Substitutions in a nanobody against an acyl carrier protein

The target is the acyl carrier protein of Blepharisma stoltei: MWSRLRFLSKPVQNHLRYMWQPISSSNSSININRYFATSLASVESAVIEQLKNAEGVEVDKVTSNCFFDEIGLDSLAEIEVLTALEEKFGITLTGEDTDEVRGVPDLVKLILSKVK

The starting nanobody, numbered sequentially rather than by an antibody scheme: QVQLQESGGGLVAAGGSLRLSCAASGNTSSISAMGWYRQAPGKERELVASIINGYLPLYADSVKGRFTISRDNAKNTVYLAMASLKPEDTAVYYCAANTLDPGTSLLDYLTNIDYWGQGTQVTVSS

Co-folded model of the target and the binder:
């Protein structure tokens, strides 16, 4: 049944498949809901993009785990970023929602909690 | 270089509560995230809850509202308070710690674990 992987020549199979090969030899892989994993990556990418486009932000410092004050995001730029993300995801972010948001992981988690 | 020691597992009736603890020792200054994972017999290990330093905790949907993760940064200890336990929560619970560099994607923080504890059995009887 797995012999279908052998229909390609071995050099070509190895070259073409190395980017998408499953981690078949590792039993330490973690099962994470695939819908959740896809949503997490999508929301994270959108957040990073909006931050990099924000006025006054140090683009080279924007990372998946950065704090907003580390990248120069002031209060006005933050409101503009939040507004763009509200529109993009069709959600509403209140002041109470955003009060505890200090960086990218917090914002990604908040958005995930609002989308369905 | 980092060692994780879990405690607090055991047998509990459905609807009951347990509190797990995990203490990190060794070279703990580089730990950027700690969390709990679980593995039921015949299943793959799965995320329960994770806390990244300086940020709000993340929970699997199956435990939201019932489980609470917290961290004592001074002691490098993470806790999992489990309430309203169900038979499907029966598993070995593992503590996990990451020392990944800043800029690592959130998915990598959740799936690419540097250190694991030995595990503690939680059994929920119906």
């Amino acid at each position: 049944m797995w012999s279908r992987l052998r229909f390609l020549s071995k050099p070509v199979q190895n070259h073409l498949r190395y980017m998408w090969q499953p981690i078949s030899s590792s039993n330490s892989s973690i099962n994470i809901n695939r819908y959740f994993a896809t949503s997490l990556a999508s929301v994270e990418s959108a957040v990073i993009e909006q931050l990099k486009n924000a006025e006054g932000v140090e683009v080279d410092k924007v990372t998946s785990n950065c704090f907003f004050d580390e990248i120069g995001l002031d209060s006005l730029a933050e409101i503009e970023v939040l507004t763009a993300l509200e529109e993009k995801f069709g959600i509403t972010l209140t002041g109470e929602d955003t009060d505890e948001v200090r960086g990218v992981p917090d914002l990604v988690k908040l958005i995930l909690s609002k989308v369905k | 270089q980092v060692q994780l020691q879990e405690s607090g597992g055991g047998l509990v009736a459905a609807g009951g509560s347990l509190r797990l603890s995990c203490a990190a020792s060794g070279n703990t200054s580089s730990i950027s995230a700690m969390g709990w994972y679980r593995q039921a017999p015949g299943k793959e290990r799965e995320l329960v809850a994770s806390i990244i330093n300086g940020y709000l905790p993340l929970y699997a949907d199956s435990v939201k509202g019932r489980f609470t993760i917290s961290r004592d940064n001074a002691k490098n200890t993470v806790y999992l308070a489990m309430a309203s336990l169900k038979p499907e929560d029966t598993a070995v619970y593992y503590c996990a710690a990451n020392t990944l560099d800043p800029g690592t994607s959130l998915l990598d923080y959740l799936t690419n674990i540097d250190y694991w504890g030995q595990g503690t059995q939680v059994t929920v009887s119906s």

All structures and binding effects here are computed predictions, and experiments might show something different.

1. The first mutant changes the binder's CDR2 with Gly54→Phe and Pro57→Leu. The original residues hydrogen-bond through their backbones to target Arg102 and Lys109, respectively. With these substitutions, the binder is expected to bind far less tightly, so the starting design remains the incumbent, the best so far. No reliable pose emerges. Glycine and proline have unusual backbone preferences, so replacing both may reshape the loop.

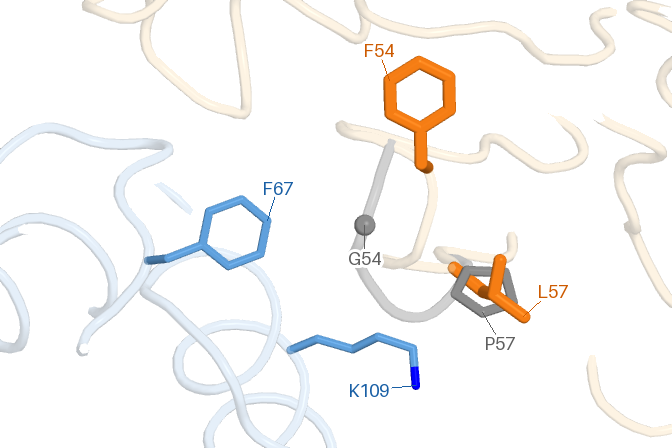
Gly54→Phe and Pro57→Leu are laid onto the earlier pose near target Phe67 and Lys109, with old side chains gray, new ones orange and target residues blue. In every panel, a dashed line is a polar contact in that particular model; the text follows the consensus of the predictions, so the two can differ.

2. Asp101→Leu and Leu106→Thr fall in CDR3. Asp101 only grazes target Asn65, whereas Leu106 rests against target Leu40, Glu44, Pro105 and Val108 and makes a backbone hydrogen bond to Glu44. If both substitutions are made, binding is predicted to be much poorer, and the incumbent stays. Leu101 finds no lasting contact. In a shifted pose, Thr106 adds a hydrogen bond to target Glu44 but loses Pro105 and Val108. Threonine is probably too small and polar for this largely hydrophobic patch.

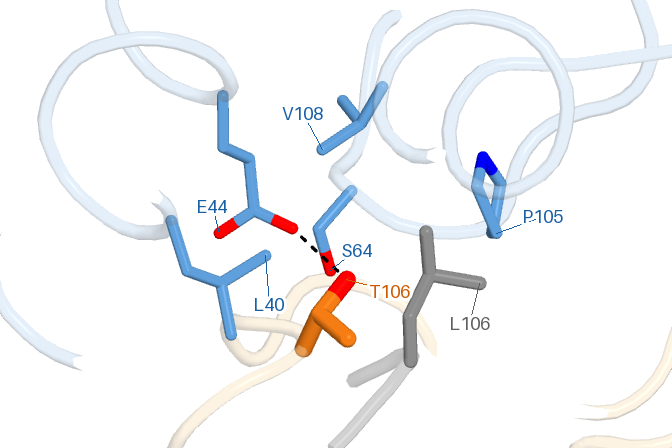
Leu106→Thr is shown with target Leu40, Glu44, Ser64, Pro105 and Val108.

3. This mutant pairs Tyr55→Arg in CDR2 with Thr111→Val in CDR3. Tyr55 hydrogen-bonds to the backbone of target Asn65, Cys66 and Phe67 and also contacts Gly103, Pro105 and Asp106. Thr111 touches target Ile32. The mutant's modelled affinity is lower than the incumbent's, so it is dropped. The pose shifts, and Arg55 forms a salt bridge with target Asp106, while Val111 keeps Ile32 and gains a backbone hydrogen bond to target Asn27. These gains apparently fail to replace the tyrosine's broad network.

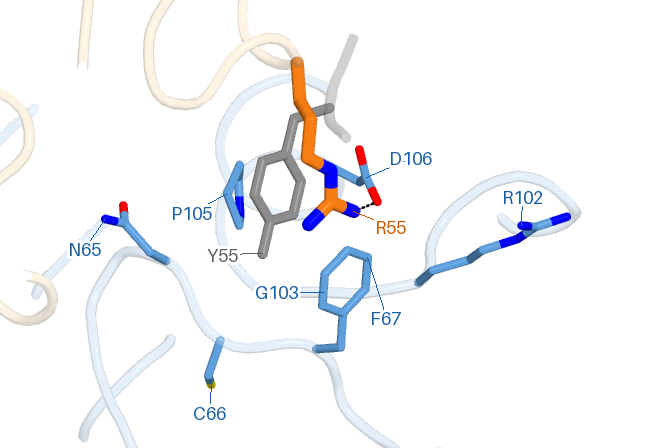
Tyr55→Arg is shown with target Asn65, Cys66, Phe67 and Asp106.

4. Leu58→Ala and Leu110→Ala shorten two binder side chains. Leu58 in CDR2 leans on target Phe36, and Leu110 in CDR3 brushes target Ile30, Ile32, Phe36 and Leu40. With both alanines, the binder is expected to bind much less tightly, and neither is kept. The mutant cannot be placed with confidence. Lost hydrophobic bulk may weaken the interface or the support of the binder's own loops.

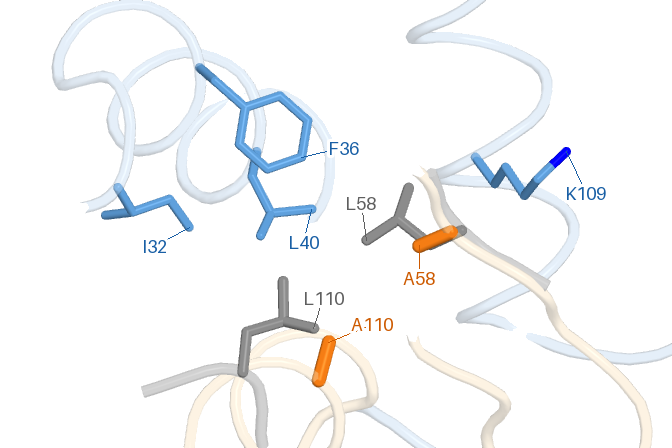
Leu58→Ala and Leu110→Ala are laid onto the earlier pose beside target Ile32, Phe36, Leu40 and Lys109.

5. Leu107→Met and Thr111→Glu both alter CDR3, where Leu107 sits against the target's helical Ala37 and Leu40, and Thr111 against its Ile32. If the pair is introduced, predicted binding is far poorer, and the incumbent stands. No dependable pose is found. A charge beside a hydrophobic target residue is a plausible cost, though the flexible methionine could also contribute.

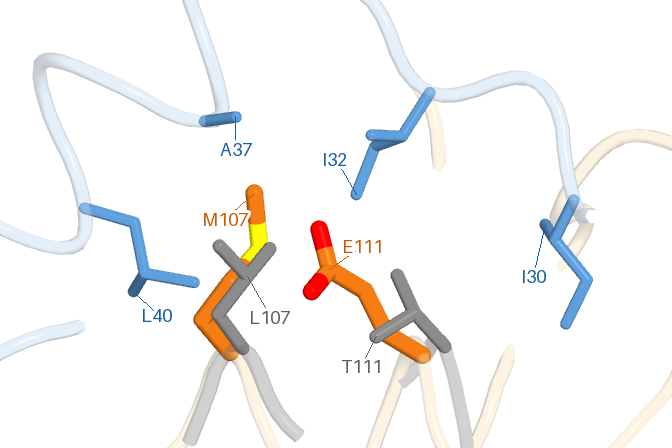
Leu107→Met and Thr111→Glu are laid onto the earlier pose near target Ile30, Ile32, Ala37 and Leu40.

6. Leu106→Ile and Ile113→Leu exchange isomers in CDR3. Leu106 occupies the target patch of Leu40, Glu44, Pro105 and Val108, while Ile113 just reaches target Ile30. Computed affinity is far higher, and this mutant becomes the incumbent, carrying both substitutions forward. Each new residue keeps its predecessor's partners, but the pose moves. Binder Arg45 and Thr111 now contact target Ile30, binder Ile52 meets target Pro105, and binder Leu58 leaves target Phe36. Isoleucine branches closer to the backbone and may seat the loop better, although neither substitution can be credited alone.

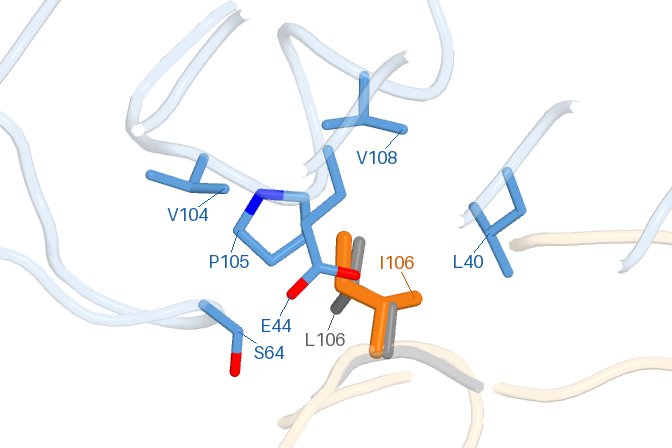
Leu106→Ile is shown with target Leu40, Glu44, Pro105 and Val108.

7. Next come Tyr55→Phe and Tyr109→His. Tyr55 hydrogen-bonds to the target backbone from Asn65 to Phe67, and Tyr109 in CDR3 both touches and hydrogen-bonds to target Asn65. With these substitutions, the binder is expected to bind far less tightly than the incumbent, which is retained. The pose is uncertain. Phenylalanine lacks the hydroxyl and histidine has a shorter reach, so both could loosen the hold on this target loop.

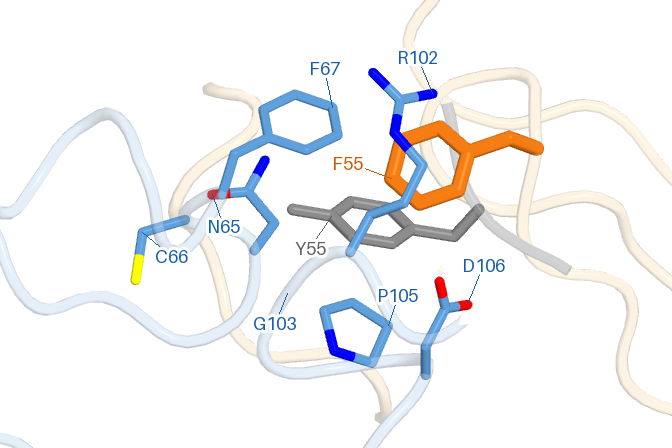
Tyr55→Phe is laid onto the earlier pose beside target Asn65, Cys66, Phe67 and Arg102.

8. Asn53→Ile and Leu56→Met lie in CDR2. Asn53 skims target Phe67, while Leu56 contacts target Asp106 and bonds to it through the backbone. If both are made, modelled binding is much poorer, and the mutant is discarded. No trustworthy pose results, and the old contacts offer no clear explanation.

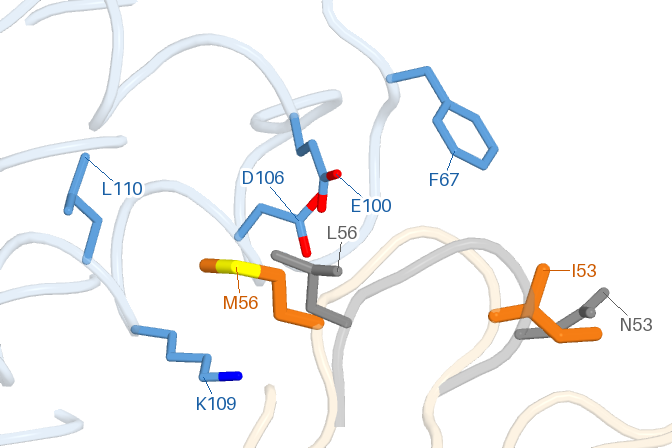
Asn53→Ile and Leu56→Met are laid onto the earlier pose near target Phe67, Glu100, Asp106 and Lys109.

9. Tyr55→Pro accompanies Asp108→Tyr. Tyr55 bridges the target segments around Phe67 and Pro105, whereas Asp108 in CDR3 has no consistent target partner. Predicted affinity is far lower than the incumbent's, so nothing carries forward. In a shifted pose, Pro55 touches only target Glu100 and Asp106, and Tyr108 contacts target Pro11 and hydrogen-bonds to its backbone. Binder Arg45 and Ile52 lose their contacts with target Ile30 and Pro105. The likely cost is that proline reproduces neither the reach nor the hydrogen bonds of tyrosine.

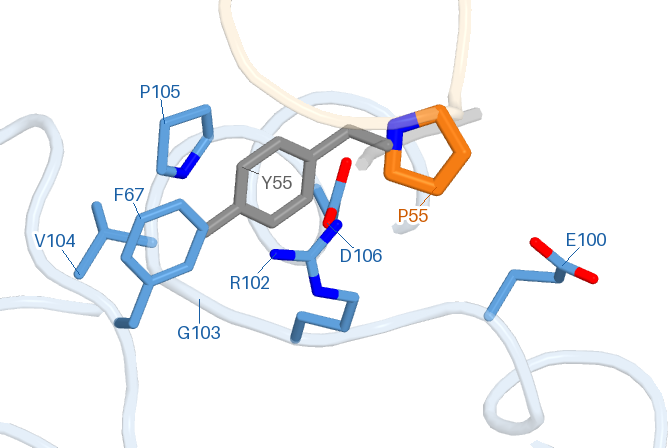
Tyr55→Pro is shown with target Phe67, Glu100, Pro105 and Asp106.

10. Tyr55→Arg returns, now with the reversion Ile106→Leu. Tyr55 holds the target's Asn65 loop, and Ile106 covers the patch around target Leu40 and Val108. With this pair, the binder is expected to bind much less tightly, leaving the incumbent in place. No pose is convincing. Both mutants containing Arg55 fare worse, which casts suspicion on it, but the reversion may also undo some of the earlier gain.

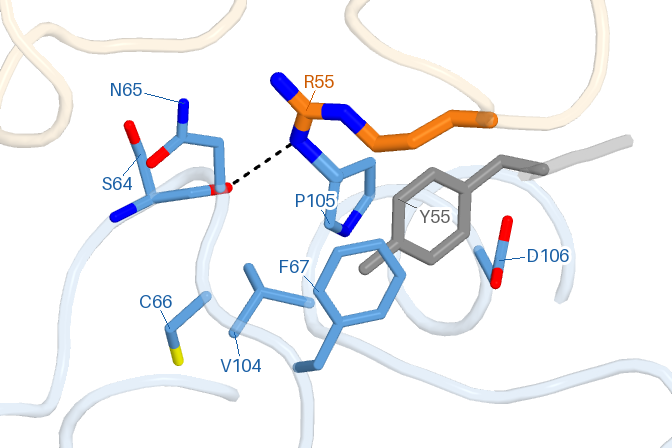
Tyr55→Arg is shown with target Ser64, Asn65, Phe67, Pro105 and Asp106.

11. Gly54→Glu is combined with Tyr109→Phe. The backbone of Gly54 hydrogen-bonds to target Arg102, and Tyr109 bonds to target Asn65. If these substitutions are made, binding is predicted to be far poorer, and both are set aside. The binder's placement is unresolved. Glutamate may disfavor a turn that glycine permits, and phenylalanine cannot supply the tyrosine's hydrogen bond.

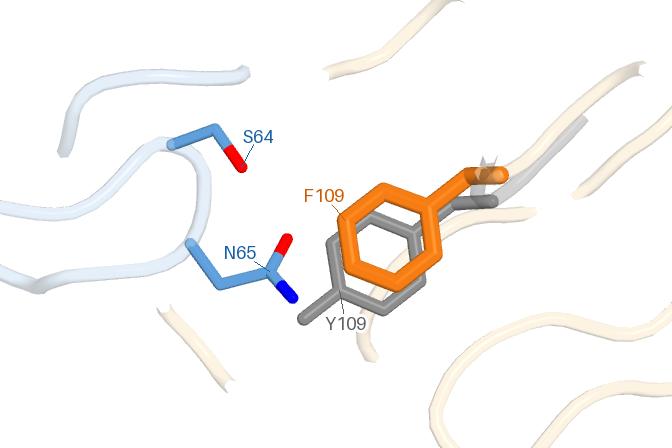
Tyr109→Phe is shown with target Ser64 and Asn65.

12. Ser105→Gln and Asp108→Arg lengthen two CDR3 side chains. Ser105 lightly touches target Glu44 and Ser64, and Asp108 has no stable target contact. The mutant's computed affinity is much lower, so the incumbent holds. There is no reliable pose, and such sparse original contacts do not explain the loss. Added bulk or reversed charge might disturb the loop itself.

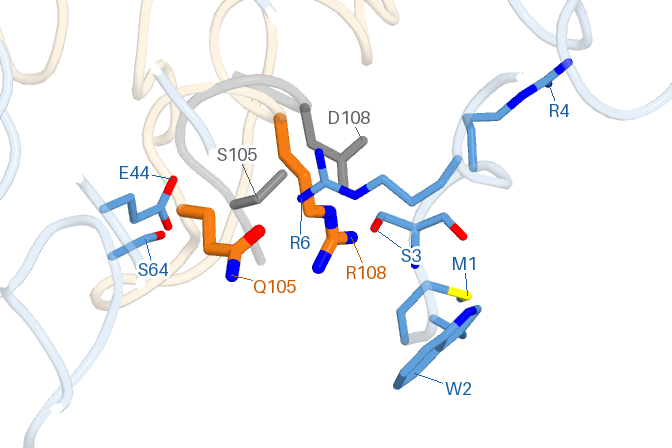
Ser105→Gln and Asp108→Arg are laid onto the earlier pose near target Arg4, Arg6, Glu44 and Ser64.

13. Ile52→Val in CDR2 joins Thr111→His in CDR3. Ile52 rests on target Pro105, and Thr111 on target Ile30. With both substitutions, the binder is expected to bind far less tightly, and neither is adopted. No clear pose emerges. Valine may fall short of its partner, or the histidine ring may crowd the target's Ile30 loop.

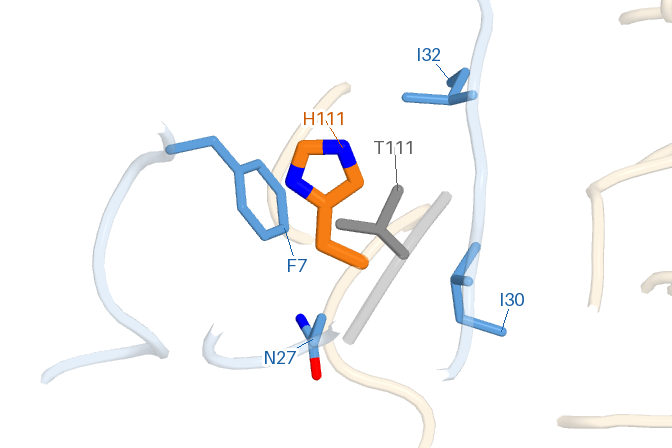
Thr111→His is laid onto the earlier pose beside target Phe7, Asn27, Ile30 and Ile32.

14. Pro57→Leu appears again, this time with Tyr109→Thr. The backbone of Pro57 bonds to target Lys109, while binder Tyr109 engages target Asn65. If the pair is introduced, modelled binding is much poorer, and the incumbent is unchanged. The pose is again uncertain. Threonine keeps a hydroxyl but is probably too short to reach the same partner, and Leu57 may carry its own cost.

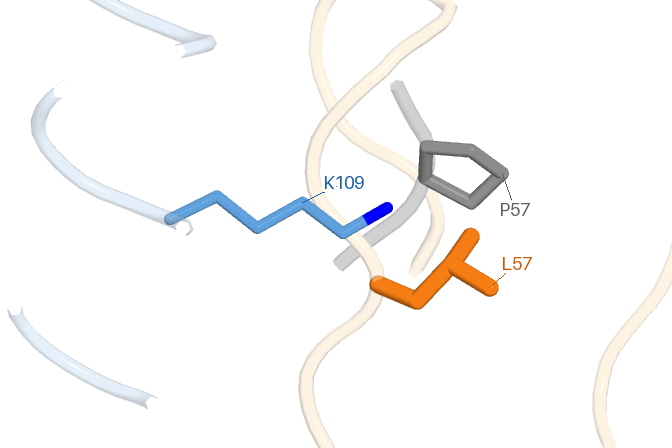
Pro57→Leu is shown with target Lys109.

15. Leu56→Phe and Pro57→Thr change neighbors in CDR2. Leu56 lies against target Asp106 with a backbone hydrogen bond, and the backbone of Pro57 bonds to target Lys109. Predicted affinity is higher than the incumbent's, and this mutant replaces it. In a shifted pose, Phe56 spreads across target Cys66, Phe67, Arg102, Gly103, Pro105 and Asp106, while Thr57 keeps the backbone bond to Lys109 and adds another through its side chain. Binder Asn53 takes over from Tyr55 in bonding to the backbone of target Asn65, and binder Ile52 and Gly54 release target Pro105 and Arg102. The broad aromatic ring and the added hydroxyl may both help, but their effects are not separated.

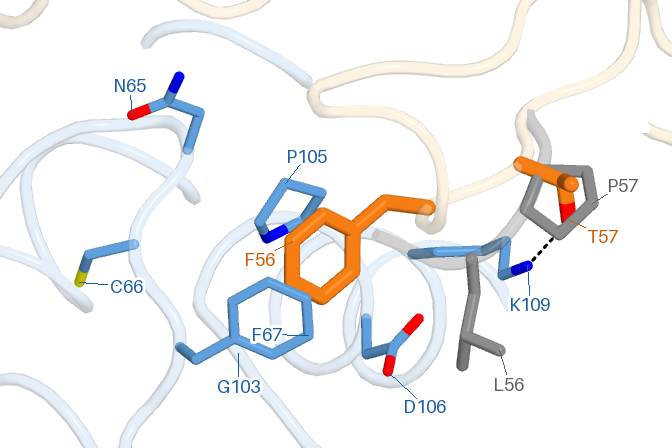
Leu56→Phe and Pro57→Thr are shown near target Phe67, Pro105, Asp106 and Lys109, with the earlier binder laid onto the mutant's pose.

The best design overall is mutant 15, which carries Leu56→Phe, Pro57→Thr, Leu106→Ile and Ile113→Leu. It is predicted to bind far better than the starting nanobody, with a confidently modelled interface.

Its sequence is: QVQLQESGGGLVAAGGSLRLSCAASGNTSSISAMGWYRQAPGKERELVASIINGYFTLYADSVKGRFTISRDNAKNTVYLAMASLKPEDTAVYYCAANTLDPGTSILDYLTNLDYWGQGTQVTVSS

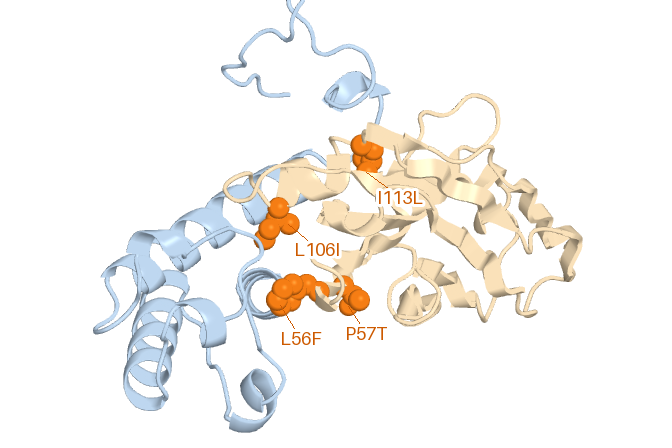
The whole final complex shows the target in pale blue, the binder in pale orange and the side chains that differ from the start as orange spheres.

Against this target, the predictions favor branched hydrophobic residues in CDR3: Ile106 on the patch formed by target Leu40, Glu44, Pro105 and Val108, with Leu107 beside it on target Ala37 and Leu40. In CDR2 they favor aromatic rings, Tyr55 and Phe56, around target Phe67 and Arg102, followed by a small hydrogen-bonding residue, Thr57, facing target Lys109. Binder Asn53 and Tyr109 supply hydrogen bonds to target Asn65. The compact Thr111 meets target Asn27 and Ile32, while the binder's framework residues Tyr37, Arg45 and Trp116 cover target Ile30.

Because the substitutions come in pairs, cautions about single binder positions are inferences. The predictions disfavor replacing Gly54, Tyr55 or Tyr109, trimming Leu58 and Leu110 together, and introducing leucine at 57, a small polar residue at 106, or a charged or bulky one at 111. They also argue against enlarging the side chains at 105 and 108, even though these make little contact with the target.